Interviewer: An arginine near the target's C terminus stands out in this site, set between a strand and a helix rich in aromatic residues. The target is a DUF5615 domain-containing protein from Mucilaginibacter, or possibly one domain of it, and the binder is a nanobody, numbered sequentially.

Target: MKFLIDAQISPLLCDILKQKGYDTKHVRELMIGTLTSDSIIMDSADQENRVMITKDYDFYYAHFMYKKPSKLLLITLGNTKNRILFDSIRDNIALIESLFENYDFLELNSEGVVIREI

Starting binder: QVQLVESGGGLVQAGGSLRLSCAASRSNISNAILGWYRQAPGKQRELVADILPPGIARYADSVKGRFTIARDNAKNTAYLQMNSLKPEDTAVYYCNALRSTSDVRSLWGQGTQVTVSS

A model of the two together, with the target as the first chain:
Amino acid sequence: MKFLIDAQISPLLCDILKQKGYDTKHVRELMIGTLTSDSIIMDSADQENRVMITKDYDFYYAHFMYKKPSKLLLITLGNTKNRILFDSIRDNIALIESLFENYDFLELNSEGVVIREI
Amino acid sequence: QVQLVESGGGLVQAGGSLRLSCAASRSNISNAILGWYRQAPGKQRELVADILPPGIARYADSVKGRFTIARDNAKNTAYLQMNSLKPEDTAVYYCNALRSTSDVRSLWGQGTQVTVSS
Repeated sequence: MKFLIDAQISPLLCDILKQKGYDTKHVRELMIGTLTSDSIIMDSADQENRVMITKDYDFYYAHFMYKKPSKLLLITLGNTKNRILFDSIRDNIALIESLFENYDFLELNSEGVVIREI
Repeated sequence: QVQLVESGGGLVQAGGSLRLSCAASRSNISNAILGWYRQAPGKQRELVADILPPGIARYADSVKGRFTIARDNAKNTAYLQMNSLKPEDTAVYYCNALRSTSDVRSLWGQGTQVTVSS
């Protein structure tokens, strides 16, 4: 399973996922100058068959309307320390991978994983 | 602190109707993505319908044509009109809100029981 980590999330999450054997990129690796549009980010994720991980709920809107990004993990843990996010990913990544076999949109919140797909 | 409170559940005969309400207190949800989920005993919580801030809605195939989600931003309230109810609609129904803030969090109600008798 492959991931693309959005700009608001620490690149250290990429290291954690790579150590677990996942092909993971951070959006900073796609940057052309200081600005890269959401459309370019989503196209890159879909072209490489990556699950996009983001805190930005505007990608909910894009997935709802356009199925783009085609696979989305929305983080809704709030303004929390990176360690809490990293522990939550570690604790749930096996379940997340299993669920993405049948679903395209998941949320990770303080209580666990929610399926956001119809 | 923000609370979501569901109401309108109960016992109804097959073919009947119920209208669920979800009132938010202490915060404006007019910019939130609102959803109704349900969970039957021993089953995973599933998305029934969601509605974007502009009013565009999605429905699970199992409820299309029978259920209608609505939002009333002036009353800070979401609704689920459930018509032609079936025994398989029996579940606890939960309201959800995803707010557009810098500290994105998933807000859940306590749930309301809907029981459809044959």

How do they meet?

Designer: Every structure and binding effect here is computed, not measured. That arginine, the target's Arg116, hydrogen-bonds to binder Tyr37, Asn96 and Ser106. The binder's CDR1 and CDR2 loops cover the target helix bearing Tyr57, Tyr60, Tyr61, Phe64 and Met65, while CDR3 reaches the target loop at Gly78 and Asn79.

Interviewer: Would the binder substitutions I33F, V104A and S106A compromise its hold?

Designer: Yes, severely, by prediction. Binder Ile33 rests against target Tyr57 and Tyr60, Val104 makes a backbone hydrogen bond with target Gly78, and Ser106 bonds to target Glu107 and Arg116. Alanine lacks serine's hydroxyl, which may matter, but the mutant has no reliable placement to inspect. The start remains the working design.

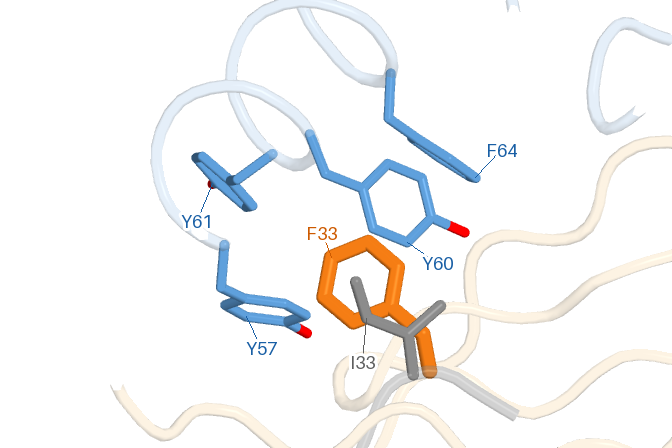
I33F beside target Tyr57, Tyr60, Tyr61 and Phe64, with the old side chain gray, the new one orange and target residues blue. Only one of the repeated predictions is pictured each time, with dashes for its possible hydrogen bonds; the text counts only contacts that most of the models share.

Interviewer: Is complex formation favored or disfavored by I33Y, D50Y and D103L?

Designer: Strongly disfavored in the model, with no convincing pose. Binder Asp50 hydrogen-bonds to target Tyr60 and touches Phe64, while Asp103 bonds to the backbone of target Asn79. Both carboxylates go, and the new tyrosines might crowd the helix.

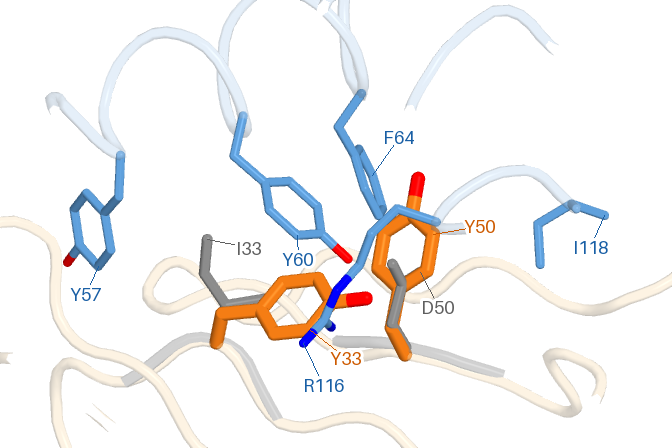
I33Y and D50Y overlaid on the earlier pose, near target Tyr57, Tyr60 and Phe64.

Interviewer: After D50T, P54M and N96D, how well does it bind?

Designer: Much less well, the prediction says, and its position is uncertain. Binder Pro54 lies against target Tyr61, and Asn96 bonds to target Arg116. An aspartate looks a natural partner for that arginine, but threonine at 50 may no longer reach target Tyr60. Their effects can't be separated.

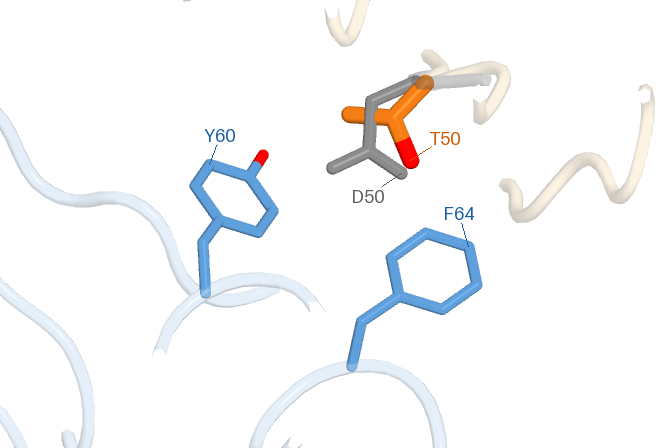
D50T overlaid on the earlier pose, beside target Tyr60 and Phe64.

Interviewer: Suppose L52W and S106G go in. What happens to binding?

Designer: Predicted binding drops sharply, leaving no dependable pose. Binder Leu52 nestles among target Tyr61, Phe64 and Met65, where tryptophan may be too large. Glycine also removes the hydroxyl serving target Glu107 and Arg116.

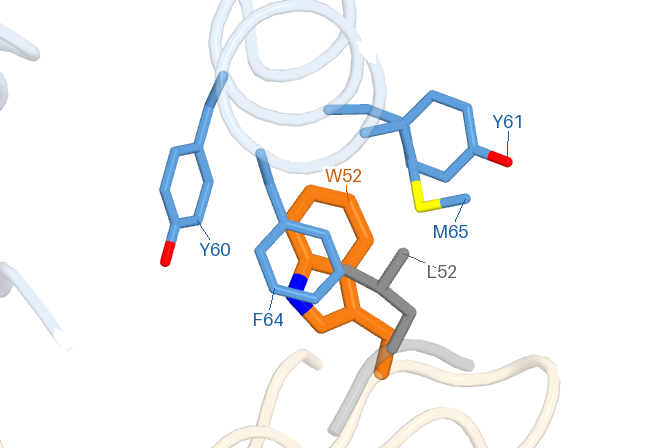
L52W among target Tyr60, Tyr61, Phe64 and Met65.

Interviewer: Would I56V, L98K and D103Y loosen the hold or tighten it?

Designer: They are expected to loosen it greatly, with no clear arrangement emerging. Binder Ile56 touches target Phe64 and Met65, and Leu98 sits against target Tyr57, Tyr60 and Arg116. Lysine at 98 could push a positive charge toward that arginine, while tyrosine replaces the carboxylate facing target Asn79.

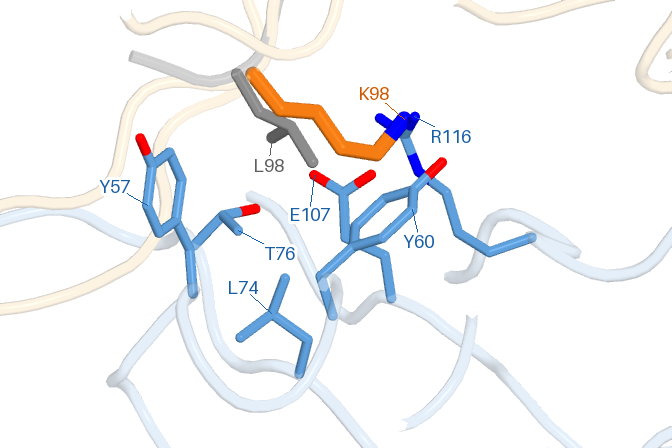
L98K overlaid on the earlier pose, near target Tyr57, Tyr60, Glu107 and Arg116.

Interviewer: Do D50N, I56Q and V104A favor the complex or disfavor it?

Designer: They disfavor it heavily in the prediction. Asparagine keeps binder Asp50's shape but not its charge, perhaps weakening the bond to target Tyr60. Glutamine changes the surface offered to target Phe64 and Met65, and alanine trims the residue by target Gly78. Without a trustworthy pose, the cause stays open.

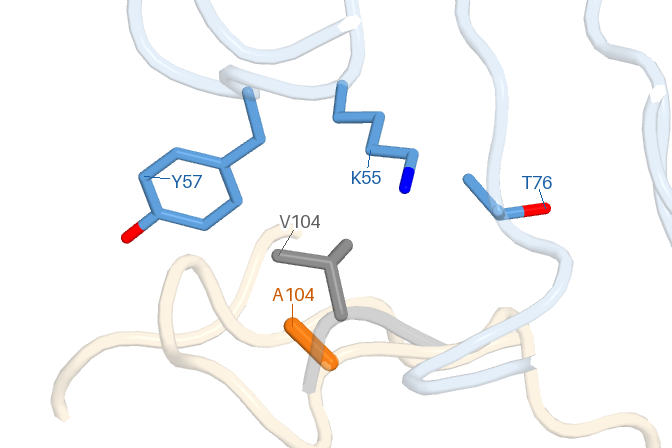
V104A overlaid on the earlier pose, near target Lys55, Tyr57 and Thr76.

Interviewer: How well does it bind after D50W, A57W and D103E?

Designer: Probably far less well, and the model can't place it securely. Binder Asp50 touches target Phe64 and Ala57 just grazes it, so tryptophans at both may not fit. Glutamate keeps the charge by target Asn79 but lengthens its reach. The working design is still the start.

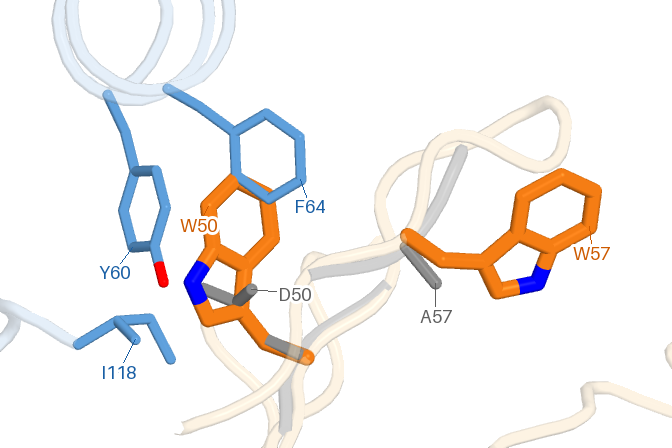
D50W and A57W overlaid on the earlier pose, near target Tyr60, Phe64 and Ile118.

Interviewer: Suppose we introduce I56K, S100K and V104P. What happens to binding?

Designer: Predicted binding increases, and this mutant becomes the working design. Binder Lys56 keeps isoleucine's contacts with target Phe64 and Met65, presumably through its hydrocarbon stem. Lys100 stays against target Tyr57, as serine does, and adds a salt bridge to target Asp58. Pro104 preserves the backbone bond with target Gly78 and may stiffen CDR3. Any of these could contribute.

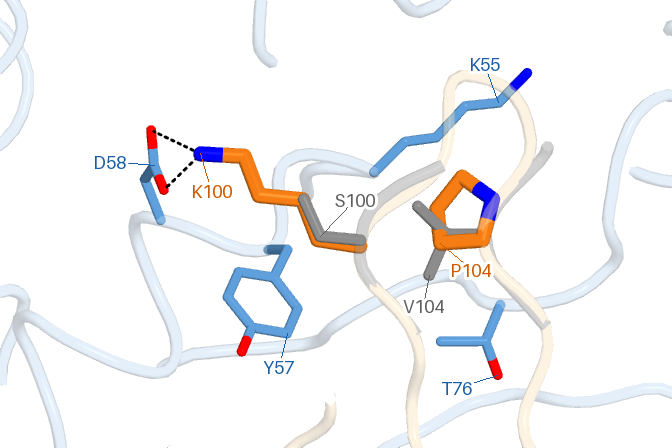
V104P and S100K near target Lys55, Tyr57, Asp58 and Thr76.

Interviewer: Would L52P, P104V and S106T compromise the hold?

Designer: Yes, badly, according to the model, which finds no firm pose. Proline at binder position 52 shortens the side chain facing target Tyr61, Phe64 and Met65 and may distort CDR2. Valine restores the starting residue by target Gly78. Threonine keeps a hydroxyl for target Glu107 and Arg116, though its methyl could misalign it.

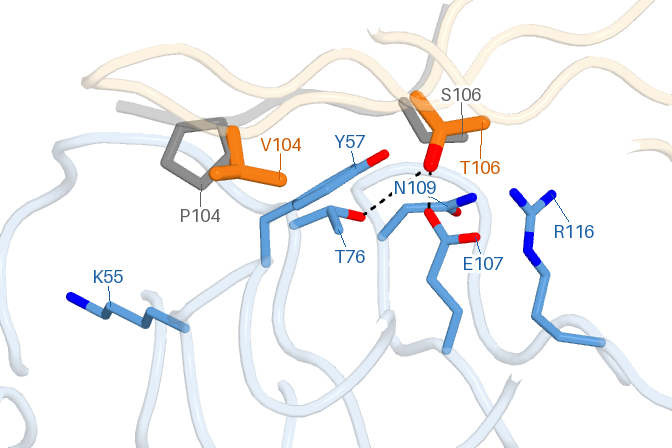
S106T and P104V near target Tyr57, Thr76, Glu107 and Arg116.

Interviewer: Is complex formation helped or hindered by R58G and Y59H?

Designer: Greatly hindered, by prediction. Binder Arg58 lies against target Phe64 and Ile118 and bonds to the backbone of target Arg116. Glycine keeps only glancing contact, and binder Ser106 also loses its bond to that arginine. His59, like the tyrosine, merely brushes target Ile118. I infer that Arg58's contacts outweigh any repulsion from nearby target Lys67.

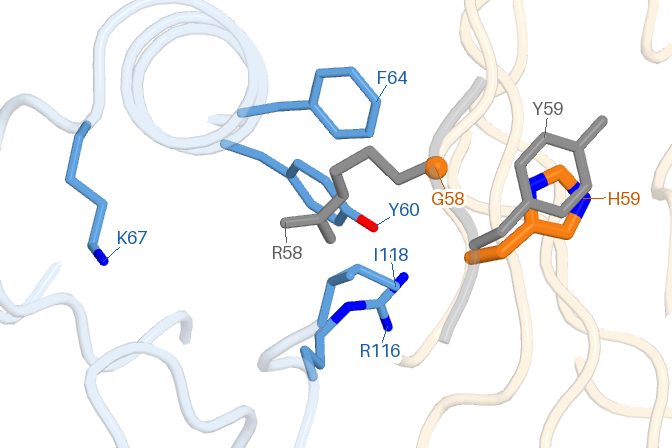
R58G and Y59H near target Phe64, Lys67, Arg116 and Ile118.

Interviewer: After L98Y, R99M and T101S, how well does it bind?

Designer: Probably better than before, so all three carry forward. Binder Tyr98 keeps leucine's contacts with target Tyr57 and Tyr60, extends to Leu74 and Thr76, and hydrogen-bonds to the backbone of Lys55. A ring tipped with a hydroxyl seems to suit that recess. Binder positions 99 and 101 make little contact before or after, though tyrosine's effect isn't isolated. The framework also gains contacts, with binder Tyr37, Gln44 and Arg45 meeting target Arg116, Ile115 and Val114 respectively.

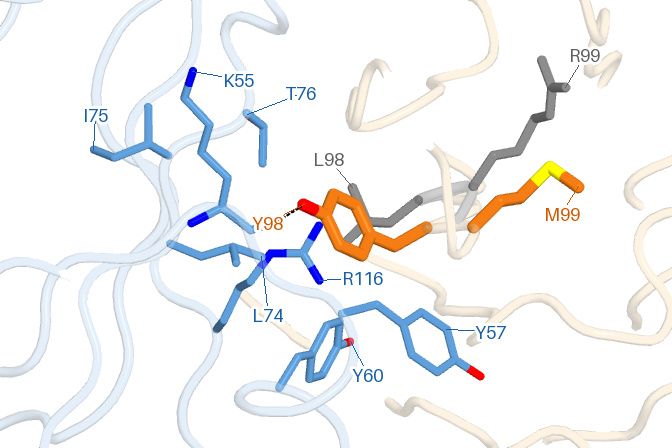
L98Y and R99M near target Lys55, Tyr57, Tyr60, Leu74 and Thr76.

Interviewer: Say P54N and S102G go in. What happens to binding?

Designer: It increases in the model, giving a new working design. Binder Pro54 only skims target Tyr61 by now, whereas asparagine's amide can hydrogen-bond to it, and does. Gly102 gives up serine's backbone bond to target Asn79, while binder Asp103 gains contact with target Gly78. The salt bridge from binder Lys100 to target Asp58 disappears, so it seems dispensable.

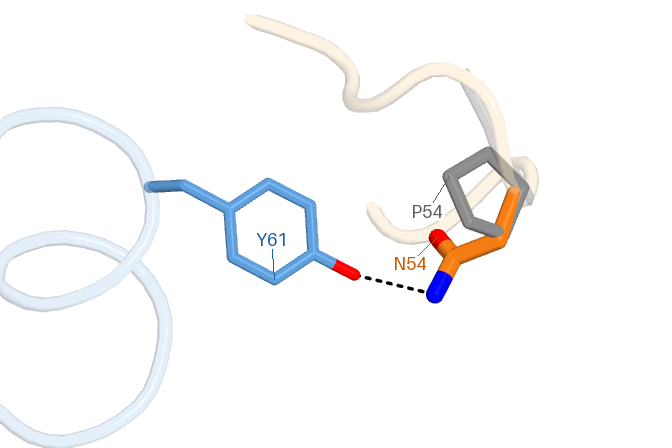
P54N beside target Tyr61.

Interviewer: Would P53S, R58F and Y98P weaken the hold or strengthen it?

Designer: The prediction is a much weaker hold, with no credible pose. Binder Pro53 has only light contact with target Tyr57 and Tyr61. However, phenylalanine can't reproduce arginine's bond to the backbone of target Arg116, and proline can't fill the recess by target Leu74 and Thr76. Either loss could be costly.

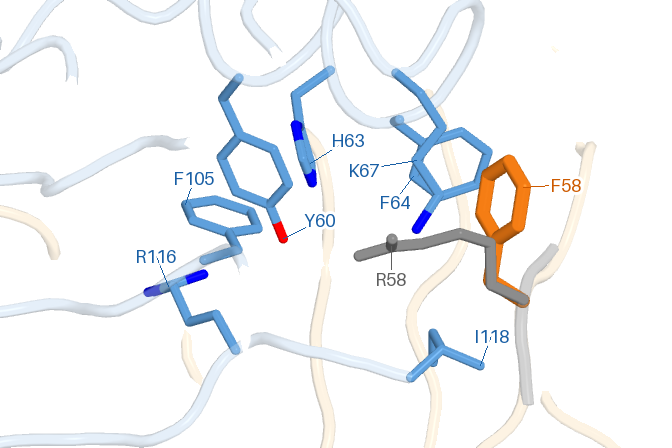
R58F overlaid on the earlier pose, near target Phe64, Lys67 and Arg116.

Interviewer: Is the complex favored or disfavored by D103G and R105P?

Designer: Neither; predicted formation is about the same, and the working design stays. Glycine drops binder Asp103's contacts with target Gly78 and Asn79. Pro105 settles against target Lys55, which the arginine only grazes, and binder Tyr98 gains contact there too. The changes may offset each other, or both may matter little.

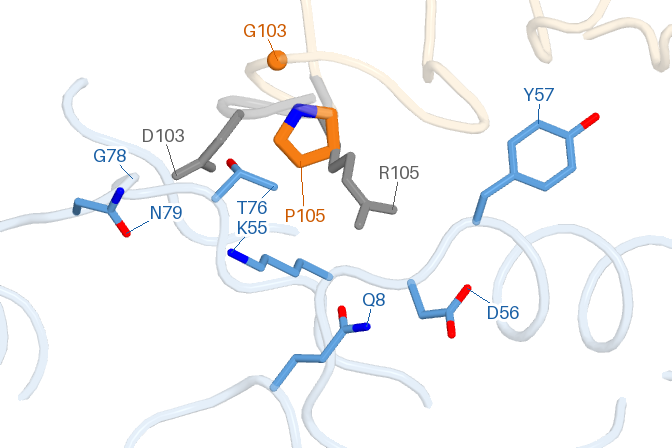
R105P and D103G near target Lys55, Gly78 and Asn79.

Interviewer: How well does it bind after K56L, R58F and P104L?

Designer: Far less well, the model suggests, without settling on a pose. Leucine seems reasonable in place of binder Lys56 against target Phe64 and Met65, and binder Pro104 now only brushes target Thr76 and Gly78. Losing Arg58's hydrogen bond is again a suspect, as is a looser CDR3.

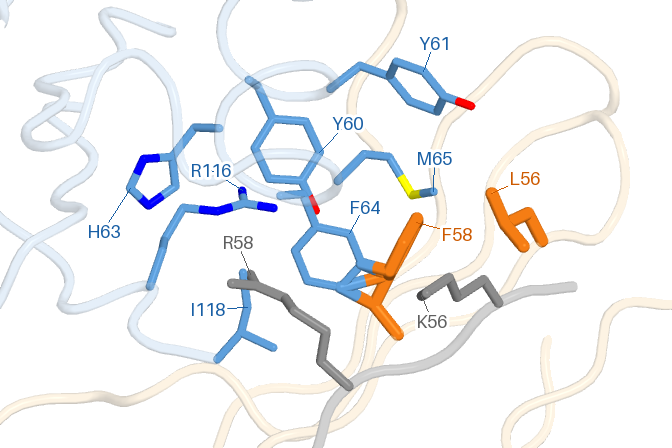
R58F and K56L near target Phe64, Met65 and Arg116.

Interviewer: Suppose we make N31Y, R58W and Y98D. What happens to binding?

Designer: Expected binding falls steeply, and the placement is unreliable. Binder Asn31 bonds to target Tyr57 through its backbone, which tyrosine could in principle preserve. Tryptophan removes the arginine that reaches target Arg116's backbone, and aspartate offers a short, charged group to the largely nonpolar recess by target Tyr60 and Leu74.

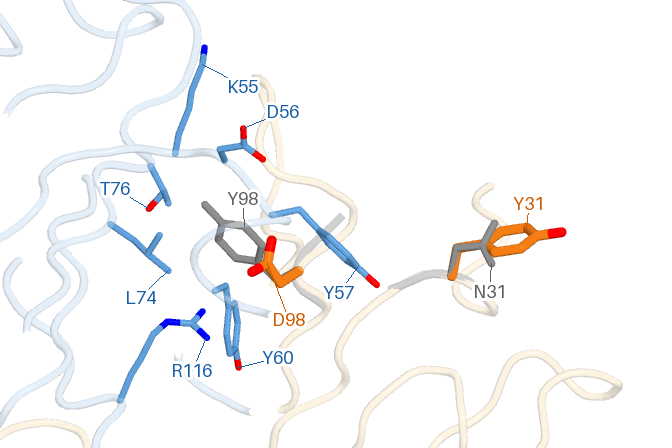
Y98D and N31Y overlaid on the earlier pose, near target Lys55, Tyr57, Tyr60 and Leu74.

Interviewer: Would Y98R and D103G compromise the hold?

Designer: Yes, greatly, by prediction. Binder Arg98 still touches target Tyr57 and Tyr60 and gains a salt bridge to Glu107, but loses Lys55, Leu74 and Thr76 and sits near the like charge of Arg116. Binder Arg58 loses its bond to target Arg116, Ser106 its bond to target Glu107, and Gly103 leaves the target loop. Since D103G is tolerated alongside R105P, Y98R is the likelier cause.

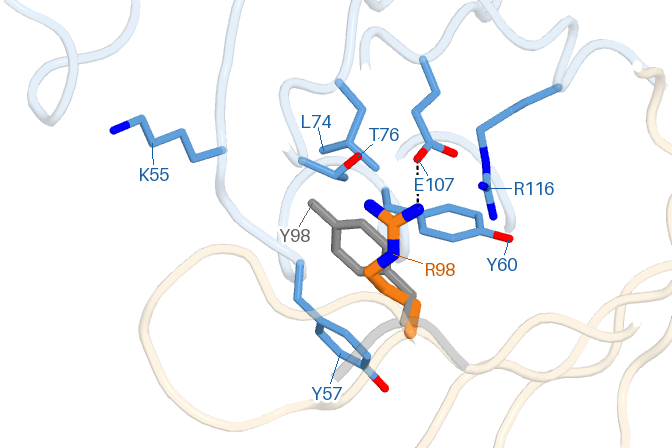
Y98R among target Tyr57, Tyr60, Glu107 and Arg116.

Interviewer: Do I33F, Y59G and D103H favor complex formation or disfavor it?

Designer: They strongly disfavor it in the model. Binder Phe33 keeps isoleucine's contacts with target Tyr57, Tyr60 and Tyr61, and position 59 still only skims target Ile118. His103 lacks aspartate's bond to target Asn79 and scarcely reaches it. Binder Arg58 and Ser106 both lose their bonds to target Arg116, though the contacts don't reveal which substitution causes that.

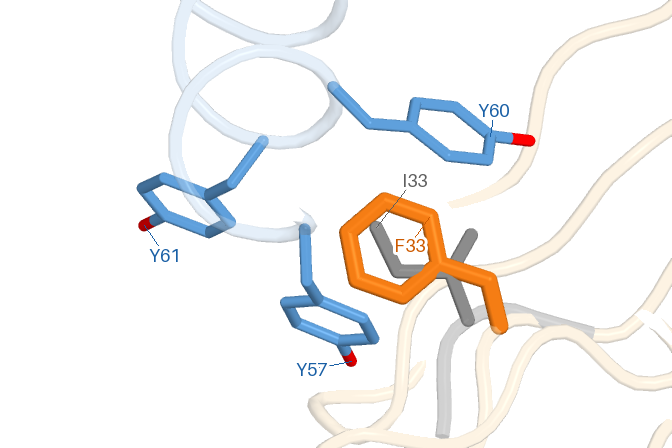
I33F beside target Tyr57, Tyr60 and Tyr61.

Interviewer: Which design comes out best overall?

Designer: The one carrying P54N, I56K, L98Y, R99M, S100K, T101S, S102G and V104P. It is predicted to bind far better than the start, with a confidently modelled interface.

Final binder: QVQLVESGGGLVQAGGSLRLSCAASRSNISNAILGWYRQAPGKQRELVADILPNGKARYADSVKGRFTIARDNAKNTAYLQMNSLKPEDTAVYYCNAYMKSGDPRSLWGQGTQVTVSS

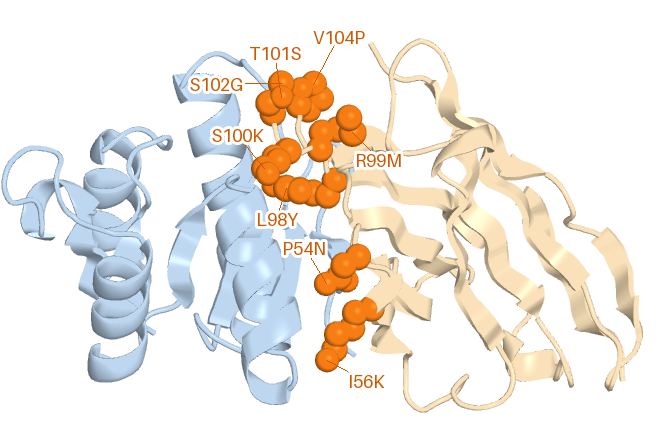
The whole final complex, with the target pale blue, the binder pale orange and side chains that differ from the start as orange spheres.

Interviewer: What does this target want from a binder?

Designer: The predictions favor covering its aromatic helix with moderately sized side chains: binder Ile33 and Leu52, a long stem such as lysine's at 56, and hydrogen-bonding Asp50 and Asn54 for target Tyr60 and Tyr61. At binder position 98 they favor tyrosine, which reaches target Leu74 and Thr76 and bonds to the backbone of Lys55.

They also favor preserving the hydrogen bonds to target Arg116 from binder Tyr37, Arg58, Asn96 and Ser106, with the framework lying along target Val114 and Ile115. Binder positions 103 and 105 appear more forgiving, at least as a glycine and proline pair.

The changes to avoid, on these predictions, are extra bulk at 33, 50 or 52, a charge or proline at 98, and replacing Asp50, Arg58 or Ser106. Each comes with other substitutions, so these cautions remain inferences.